The target was a carrier domain-containing protein from an unclassified Kitasatospora.

Target sequence: METPADNGKAGAADPADVAEALVDWLRGELNDGNISASDNFLDVGGYSLLFSKLNRFLGATYGVALDIRTTYTEPLDVAVTKMQPAEKR

Starting nanobody, numbered sequentially along the chain: QVQLVETGGGLVQAGGSLRLSCAASGRTFDIPAMAWFRQAPGTEREFVALILINGKTEYADSVKGRFVISRDNDKNMAYLQMNSLKSEDTAIYYCGAAWDYIRNRRGAVSAYDYWGQGTQVTVSS

Co-folded model of the target and the binder:
């Protein structure tokens, strides 16, 4: 039996935590400290391979994945509100 | 494996209008960027307009205010509305599609993964 130390309910990543980690990750990958959660992925220089790498990071860290269409068309914080559980391997 | 097919070219008098269409088929959803280029005889293929899936557009200075790019993401179509045509707009117009980052590389042919066969636009005086 495994019990989380903080007694949180099963599996839900906090969207605010995911958005902060997502923005920090992108700032590092794109070397652009001005990226914010209100930016769009393509506008800040995102591309298809970077999107795949981002979802691998979010999957490993939070168990979630972003939807590609929403991430390409909406602000990053909106895309986080539409995240789904990552597929297991 | 995307195929692009341009239509809508033809002969038009200066000052007239044409609307080009680009139909994408194959693996066609979520194309991040679609663009139009053109090539006149004896010149290099040059950038005309770009549209991202998020709706943002960019234009070459020579066509700004006269040409309008648009897309229908559900139909996998891109369009180029060409108004106030001039003889210097005469060229073969090519549709391109890109999945990689194209910001700062919009005019580089190598930035685009797929191209159509082109459609001729001829503007007469």
């Amino acid at each position: 039996m495994e019990t989380p130390a903080d007694n949180g309910k099963a599996g839900a990543a906090d969207p605010a935590d995911v958005a902060e980690a997502l923005v920090d990750w992108l700032r590092g990958e794109l070397n652009d400290g001005n990226i914010s959660a209100s930016d769009n992925f393509l506008d800040v220089g995102g591309y298809s391979l970077l999107f795949s790498k981002l979802n691998r990071f979010l999957g490993a860290t939070y168990g979630v994945a972003l939807d590609i269409r929403t991430t390409y068309t909406e602000p990053l914080d909106v895309a986080v509100t539409k995240m789904q559980p990552a597929e297991k391997r | 494996q995307v195929q692009l097919v341009e239509t809508g070219g033809g002969l038009v008098q200066a000052g007239g209008s044409l609307r080009l269409s680009c139909a994408a088929s194959g693996r066609t959803f979520d194309i991040p960027a679609m663009a139009w280029f053109r090539q006149a005889p004896g010149t290099e293929r040059e950038f005309v307009a770009l549209i991202l899936i998020n709706g943002k557009t960019e234009y070459a200075d020579s066509v700004k205010g006269r040409f309008v790019i648009s897309r229908d993401n559900d139909k996998n179509m891109a369009y180029l509305q060409m108004n106030s045509l001039k003889s210097e707009d005469t060229a073969i117009y090519y549709c391109g599609a890109a999945w990689d980052y194209i910001r700062n590389r919009r005019g580089a042919v190598s930035a685009y993964d797929y191209w159509g066969q082109g459609t001729q636009v001829t503007v007469s005086s």

Every structure and change in binding described here was predicted by computer, and none was measured.

## Candidate 1: position 30

We begin in the binder's CDR1 loop, with aspartate 30 to tyrosine. Asp30 had formed a salt bridge with the target's Arg69. The predicted effect on binding was a probable impairment. The model could not place this binder reliably, so its new contacts were unknown. A neutral ring presumably could not replace the attraction between opposite charges.

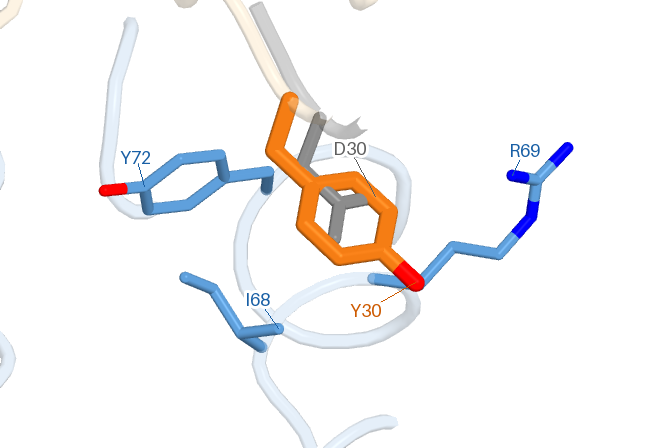
Aspartate 30 to tyrosine near the target's Ile68, Arg69 and Tyr72, with the old side chain gray, the new one orange and target residues blue. These views use one predicted model apiece and draw its polar contacts as dashes; the description keeps to bonds found in a majority of the models.

## Candidate 2: positions 30 and 54

This candidate combined aspartate 30 to asparagine with asparagine 54 to glycine, in CDR2. Asp30 had paired with the target's Arg69, while Asn54 had hydrogen-bonded to the target's Asn40 and Asp43. Computationally, it bound far less favorably than the best design so far. No dependable arrangement emerged. Losing a charge and a hydrogen-bonding side chain together left the blame unassigned.

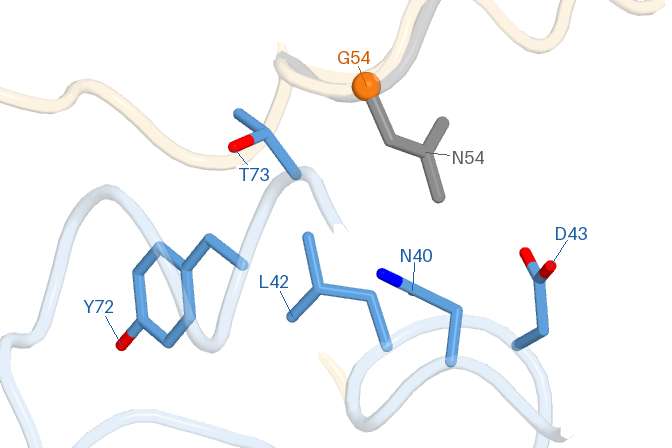
Asparagine 54 to glycine, overlaid on the earlier pose, near the target's Asn40 and Asp43.

## Candidate 3: positions 54 and 107

Next came asparagine 54 to histidine, with glycine 107 to tyrosine in CDR3. Asn54 had bonded to the target's Asn40 and Asp43; Gly107 had no lasting contact. The model expected binding to fall. The complex was uncertain. Histidine may have misplaced its bonding atoms, or tyrosine may have disturbed a loop that needed glycine's flexibility.

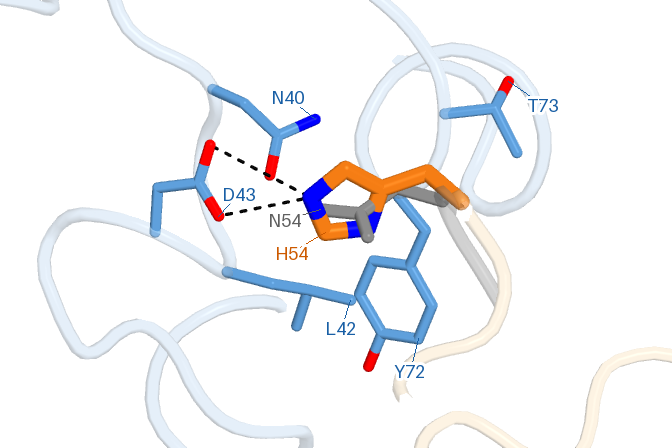
Asparagine 54 to histidine near the target's Asn40 and Asp43.

## Candidate 4: position 30

Here aspartate 30 to serine changed the binder's partner for the target's Arg69. Predicted binding was sharply reduced, and the binder's position was unresolved. Small, polar serine had now fared poorly, as had bulky tyrosine, which pointed to the missing negative charge as the shared problem.

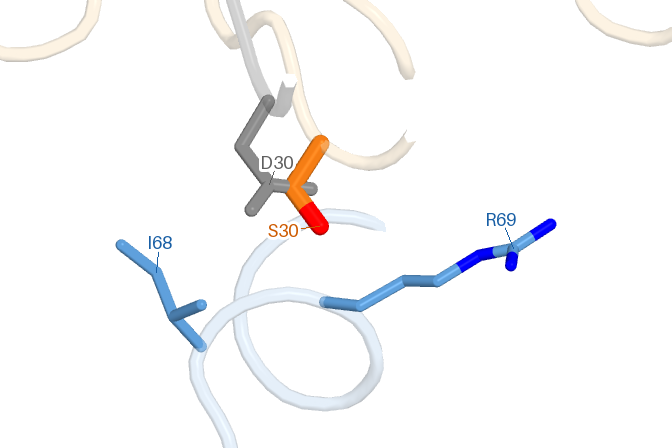
Aspartate 30 to serine near the target's Ile68 and Arg69.

## Candidate 5: position 54

Asparagine 54 to glycine was then made alone, removing the side chain that bonded to the target's Asn40 and Asp43. The computed outcome was a steep decline in binding, with no trustworthy docking. This mutation was therefore enough for a large loss without any change at position 30, probably because those hydrogen bonds anchored CDR2.

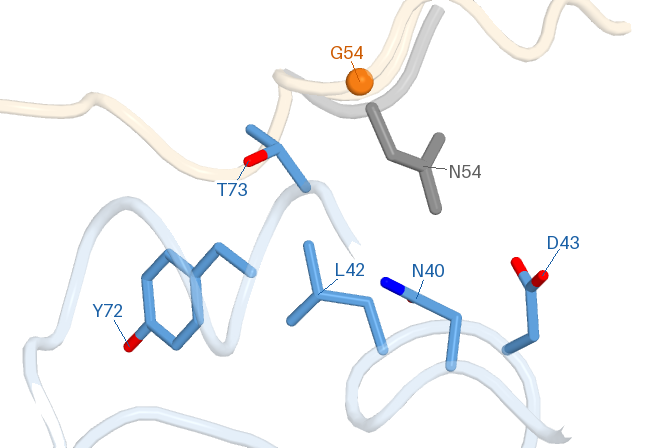
Asparagine 54 to glycine, superimposed on the earlier pose, beside the target's Asn40 and Asp43.

## Candidate 6: position 54

Asparagine 54 to leucine put a hydrocarbon of similar size where the amide had met the target's Asn40 and Asp43. The prediction was a probable, and large, impairment. Again the model found no convincing placement. Leucine's side chain cannot hydrogen-bond, so filling the space was apparently not enough.

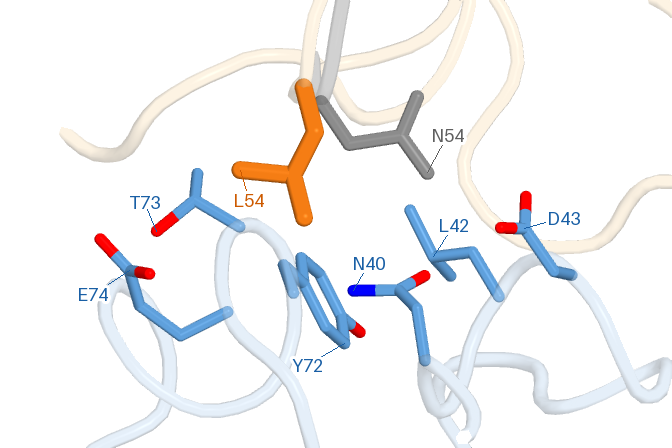
Asparagine 54 to leucine, laid onto the earlier pose, near the target's Asn40 and Asp43.

## Candidate 7: position 101

In CDR3, tyrosine 101 to phenylalanine removed the hydroxyl from a ring that had rested on the target's Gly45. Computationally, this binder bound more favorably, and it became the best design so far. Phe101 only grazed the target's Gly46 and Tyr47, while the binder's Arg106 gained a hydrogen bond to the backbone of the target's Leu42. The ring's own contacts did not explain the gain; the loop may have settled differently.

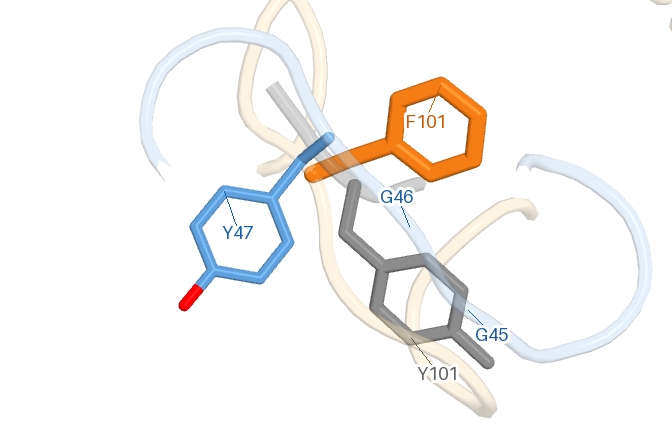
Tyrosine 101 to phenylalanine near the target's Gly45, Gly46 and Tyr47.

## Candidate 8: position 53

With Phe101 in place, the next mutation was isoleucine 53 to methionine, in CDR2. Ile53 had lain against the target's Tyr72 and Thr73. The model expected binding to rise, and the mutation was kept.

Met53 retained both neighbors and also reached the target's Arg69, plausibly because its chain is longer and more flexible. The binder's Asp30, Leu52 and Asp100 gained contacts with the target's Tyr72, Leu42 and Tyr47, respectively, although the binder's Trp99 lost a backbone hydrogen bond to the target's Ser48.

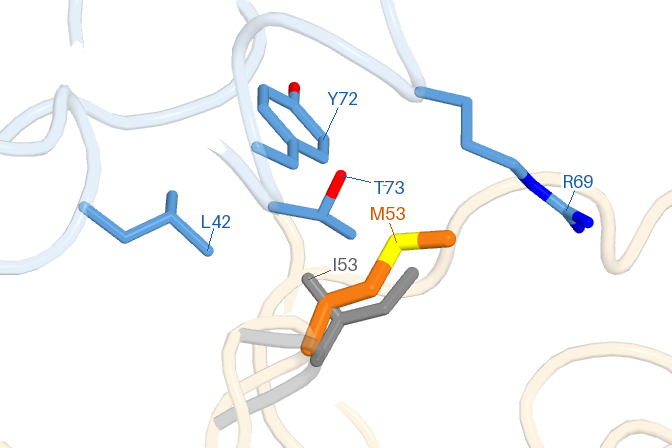
Isoleucine 53 to methionine among the target's Leu42, Arg69, Tyr72 and Thr73.

## Candidate 9: positions 58 and 99

This candidate paired glutamate 58 to aspartate, in CDR2, with tryptophan 99 to glutamate, in CDR3. Glu58 had no consistent contact, while Trp99 had sat against the target's Ser48. Predicted binding was greatly reduced.

Asp58 likewise made no regular contact, and Glu99 merely brushed Ser48. The binder's Asp30 and Leu52 lost their recently gained packing, and its Asp100 lost a hydrogen bond to the backbone of the target's Leu49. Removing the large ring was the likelier cause, though neither mutation was tried alone.

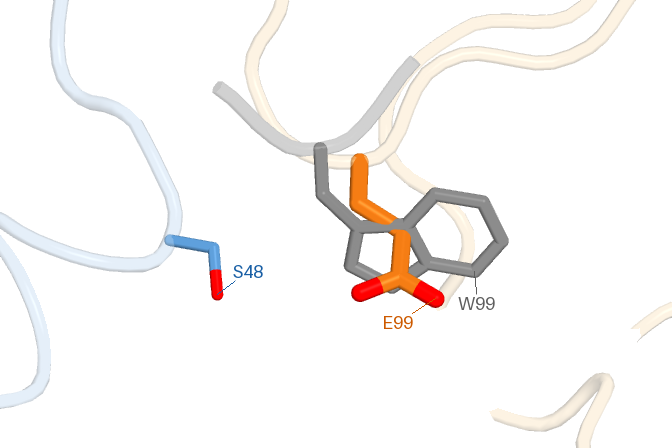
Tryptophan 99 to glutamate beside the target's Ser48.

## Candidate 10: position 54

Next was asparagine 54 to tyrosine. Besides bonding to the target's Asn40 and Asp43, Asn54 by now also nestled against its Thr73. The computed outcome was a large decline, and the complex could not be modelled with confidence. Tyrosine can hydrogen-bond, but its hydroxyl probably lay too far out to substitute for the compact amide.

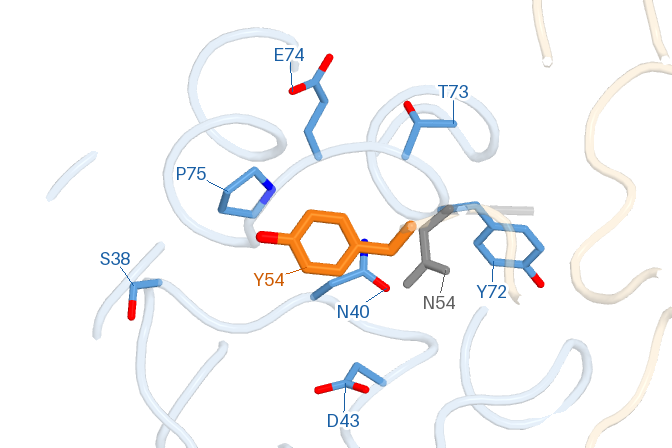
Asparagine 54 to tyrosine near the target's Asn40, Asp43 and Thr73.

## Candidate 11: position 56

Lysine 56 to glutamate reversed the charge of a CDR2 residue that had lightly touched the target's Asp43. A large impairment was the predicted result. Glu56 lay against Asp43, bringing two negative charges together, and their repulsion was the likely cost.

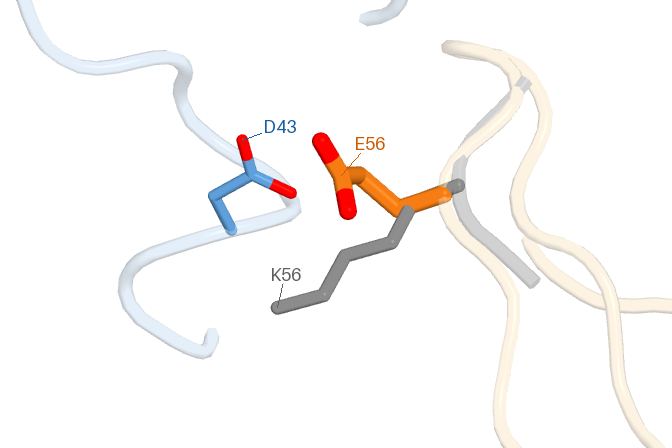
Lysine 56 to glutamate beside the target's Asp43.

## Candidate 12: position 53

Methionine 53 to valine shortened the side chain spanning the target's Arg69, Tyr72 and Thr73. Computationally, this candidate bound far less favorably than the best design so far.

Val53 kept Tyr72 and Thr73 but fell short of Arg69. The binder's framework residue Asp74 lost its salt bridge to that arginine, and its Asn54 and Asp100 lost packing. The binder's Phe29 now touched Arg69 and its Trp99 regained the backbone bond, evidently without compensating. Valine, like isoleucine, seemed to lack methionine's reach.

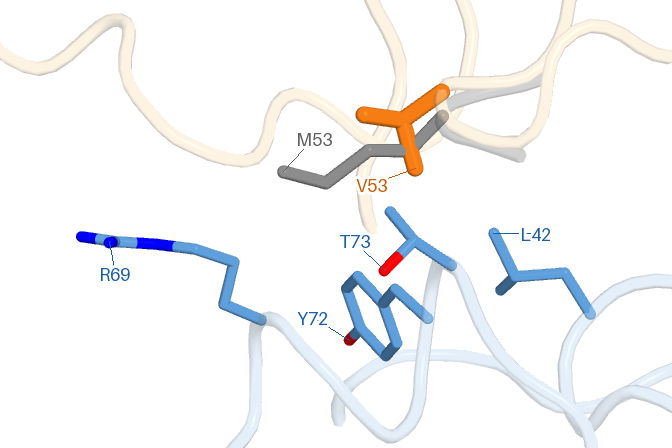
Methionine 53 to valine near the target's Arg69, Tyr72 and Thr73.

## Candidate 13: positions 56 and 100

Here lysine 56 to arginine came with aspartate 100 to glutamate. Lys56 had only skimmed the target's Asp43. Asp100 had contacted the target's Tyr47, Ser48 and Leu49, hydrogen-bonding to the backbone of the last two. The model expected binding to rise, and both mutations were carried forward.

Arg56 formed a salt bridge with Asp43. Glu100 gave up Tyr47 but kept the backbone bonds and added a hydrogen bond to Ser48. Meanwhile, the binder's Arg103 lost a salt bridge to the target's Asp32, and its Arg106 lost the bond to the target's Leu42. Both mutations preserved charge while extending reach, which may have suited these partners, but neither could be credited separately.

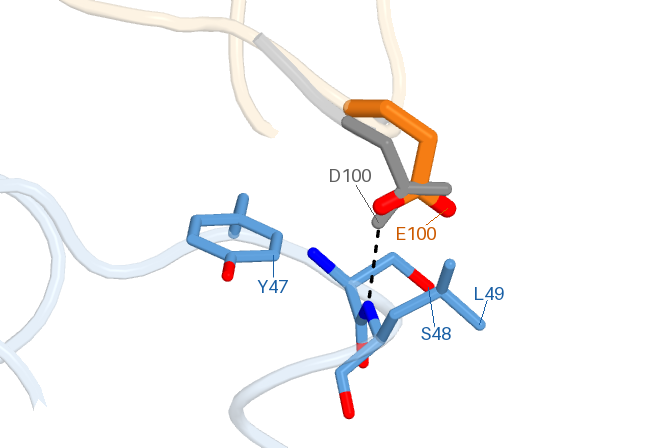
Aspartate 100 to glutamate near the target's Tyr47, Ser48 and Leu49.

## Candidate 14: positions 54 and 101

Asparagine 54 to aspartate was combined with phenylalanine 101 to histidine. Asn54 had bonded to the target's Asn40 and Asp43, and Phe101 had grazed its Gly46 and Tyr47. Predicted binding was heavily reduced, with no reliable placement. Aspartate would trade a hydrogen-bond donor for a negative charge beside Asp43, a plausible cause, though histidine may have contributed.

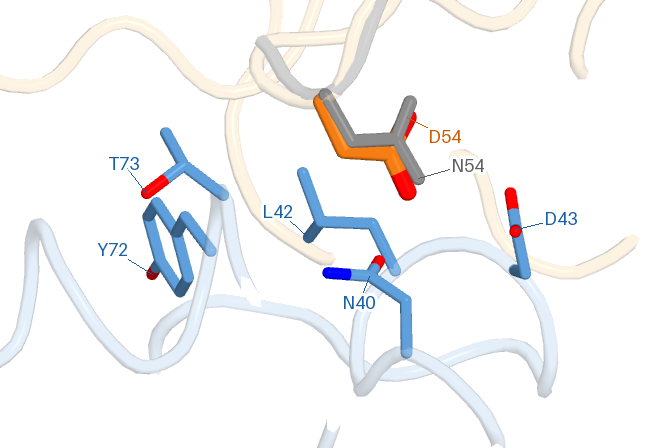
Asparagine 54 to aspartate, overlaid on the earlier pose, near the target's Asn40 and Asp43.

## Candidate 15: positions 52 and 54

Leucine 52 to isoleucine came with asparagine 54 to glutamine. Leu52 had leaned on the target's Leu42, while Asn54 had engaged its Asn40, Asp43 and Thr73. The computed outcome was a decline. Ile52 touched both Leu42 and Asp43, but Gln54 merely rested against Asn40, without either hydrogen bond. One extra carbon probably displaced the amide, although its effect was not isolated.

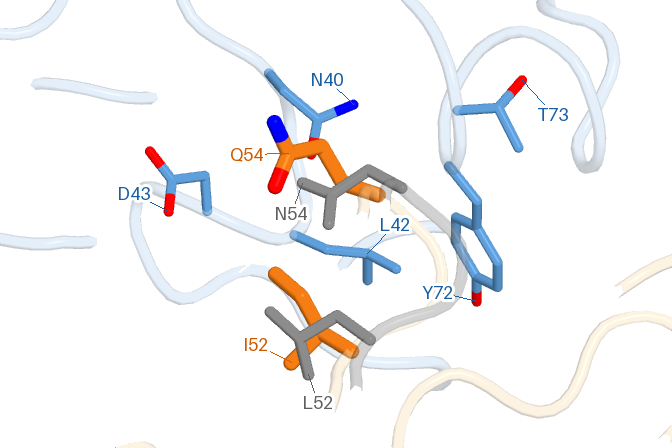
Asparagine 54 to glutamine and leucine 52 to isoleucine near the target's Asn40, Leu42 and Asp43.

## Candidate 16: position 54

Asparagine 54 to lysine introduced a positive charge where the amide had bonded to the target's Asn40 and Asp43. The prediction was a probable, severe impairment, and the binding arrangement was uncertain. Even a charge complementary to Asp43 apparently could not replace asparagine's short, precise fit.

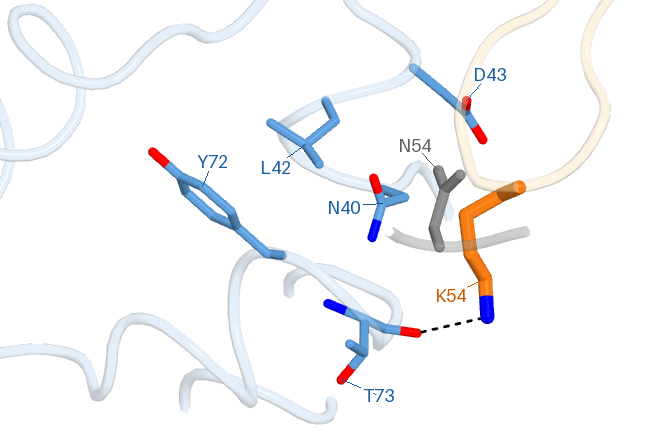
Asparagine 54 to lysine near the target's Asn40 and Asp43.

## What the predictions favored

The best design overall was candidate 13, carrying Met53, Arg56, Glu100 and Phe101. It was predicted to bind far better than the starting nanobody, with a confidently modelled interface.

Final sequence: QVQLVETGGGLVQAGGSLRLSCAASGRTFDIPAMAWFRQAPGTEREFVALILMNGRTEYADSVKGRFVISRDNDKNMAYLQMNSLKSEDTAIYYCGAAWEFIRNRRGAVSAYDYWGQGTQVTVSS

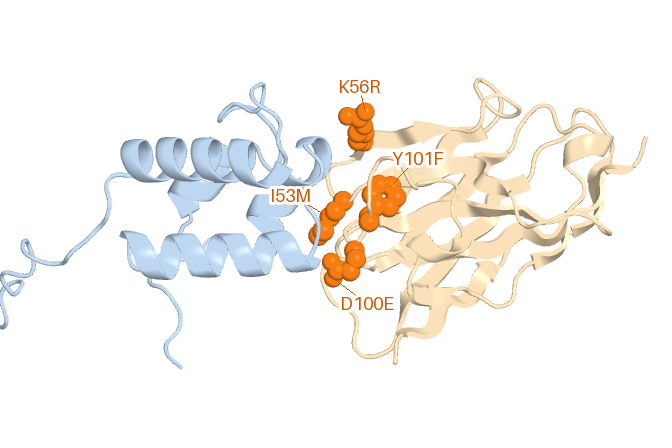
The final complex, with the target pale blue, the binder pale orange and side chains differing from the start as orange spheres.

Around the target's Arg69, the predictions favored acidic partners, supplied by the binder's Asp30 and Asp74, and a long, flexible hydrophobic residue at position 53 that also covered the target's Tyr72 and Thr73. The binder's Pro32 and Leu52 added nonpolar contact with the target's Leu42.

At the target's Asn40 and Asp43, they favored asparagine at binder position 54, with a positive neighbor at 56. Every candidate that replaced Asn54 fared worse. At the target's Ser48 and Leu49, the preferred design offered hydrogen bonds from Trp99's backbone and from Glu100, with phenylalanine rather than tyrosine following at 101.

The changes to avoid, by these predictions, were neutralizing Asp30, replacing Asn54, shortening Met53, putting a negative charge beside the target's Asp43 and, less certainly, removing Trp99's ring.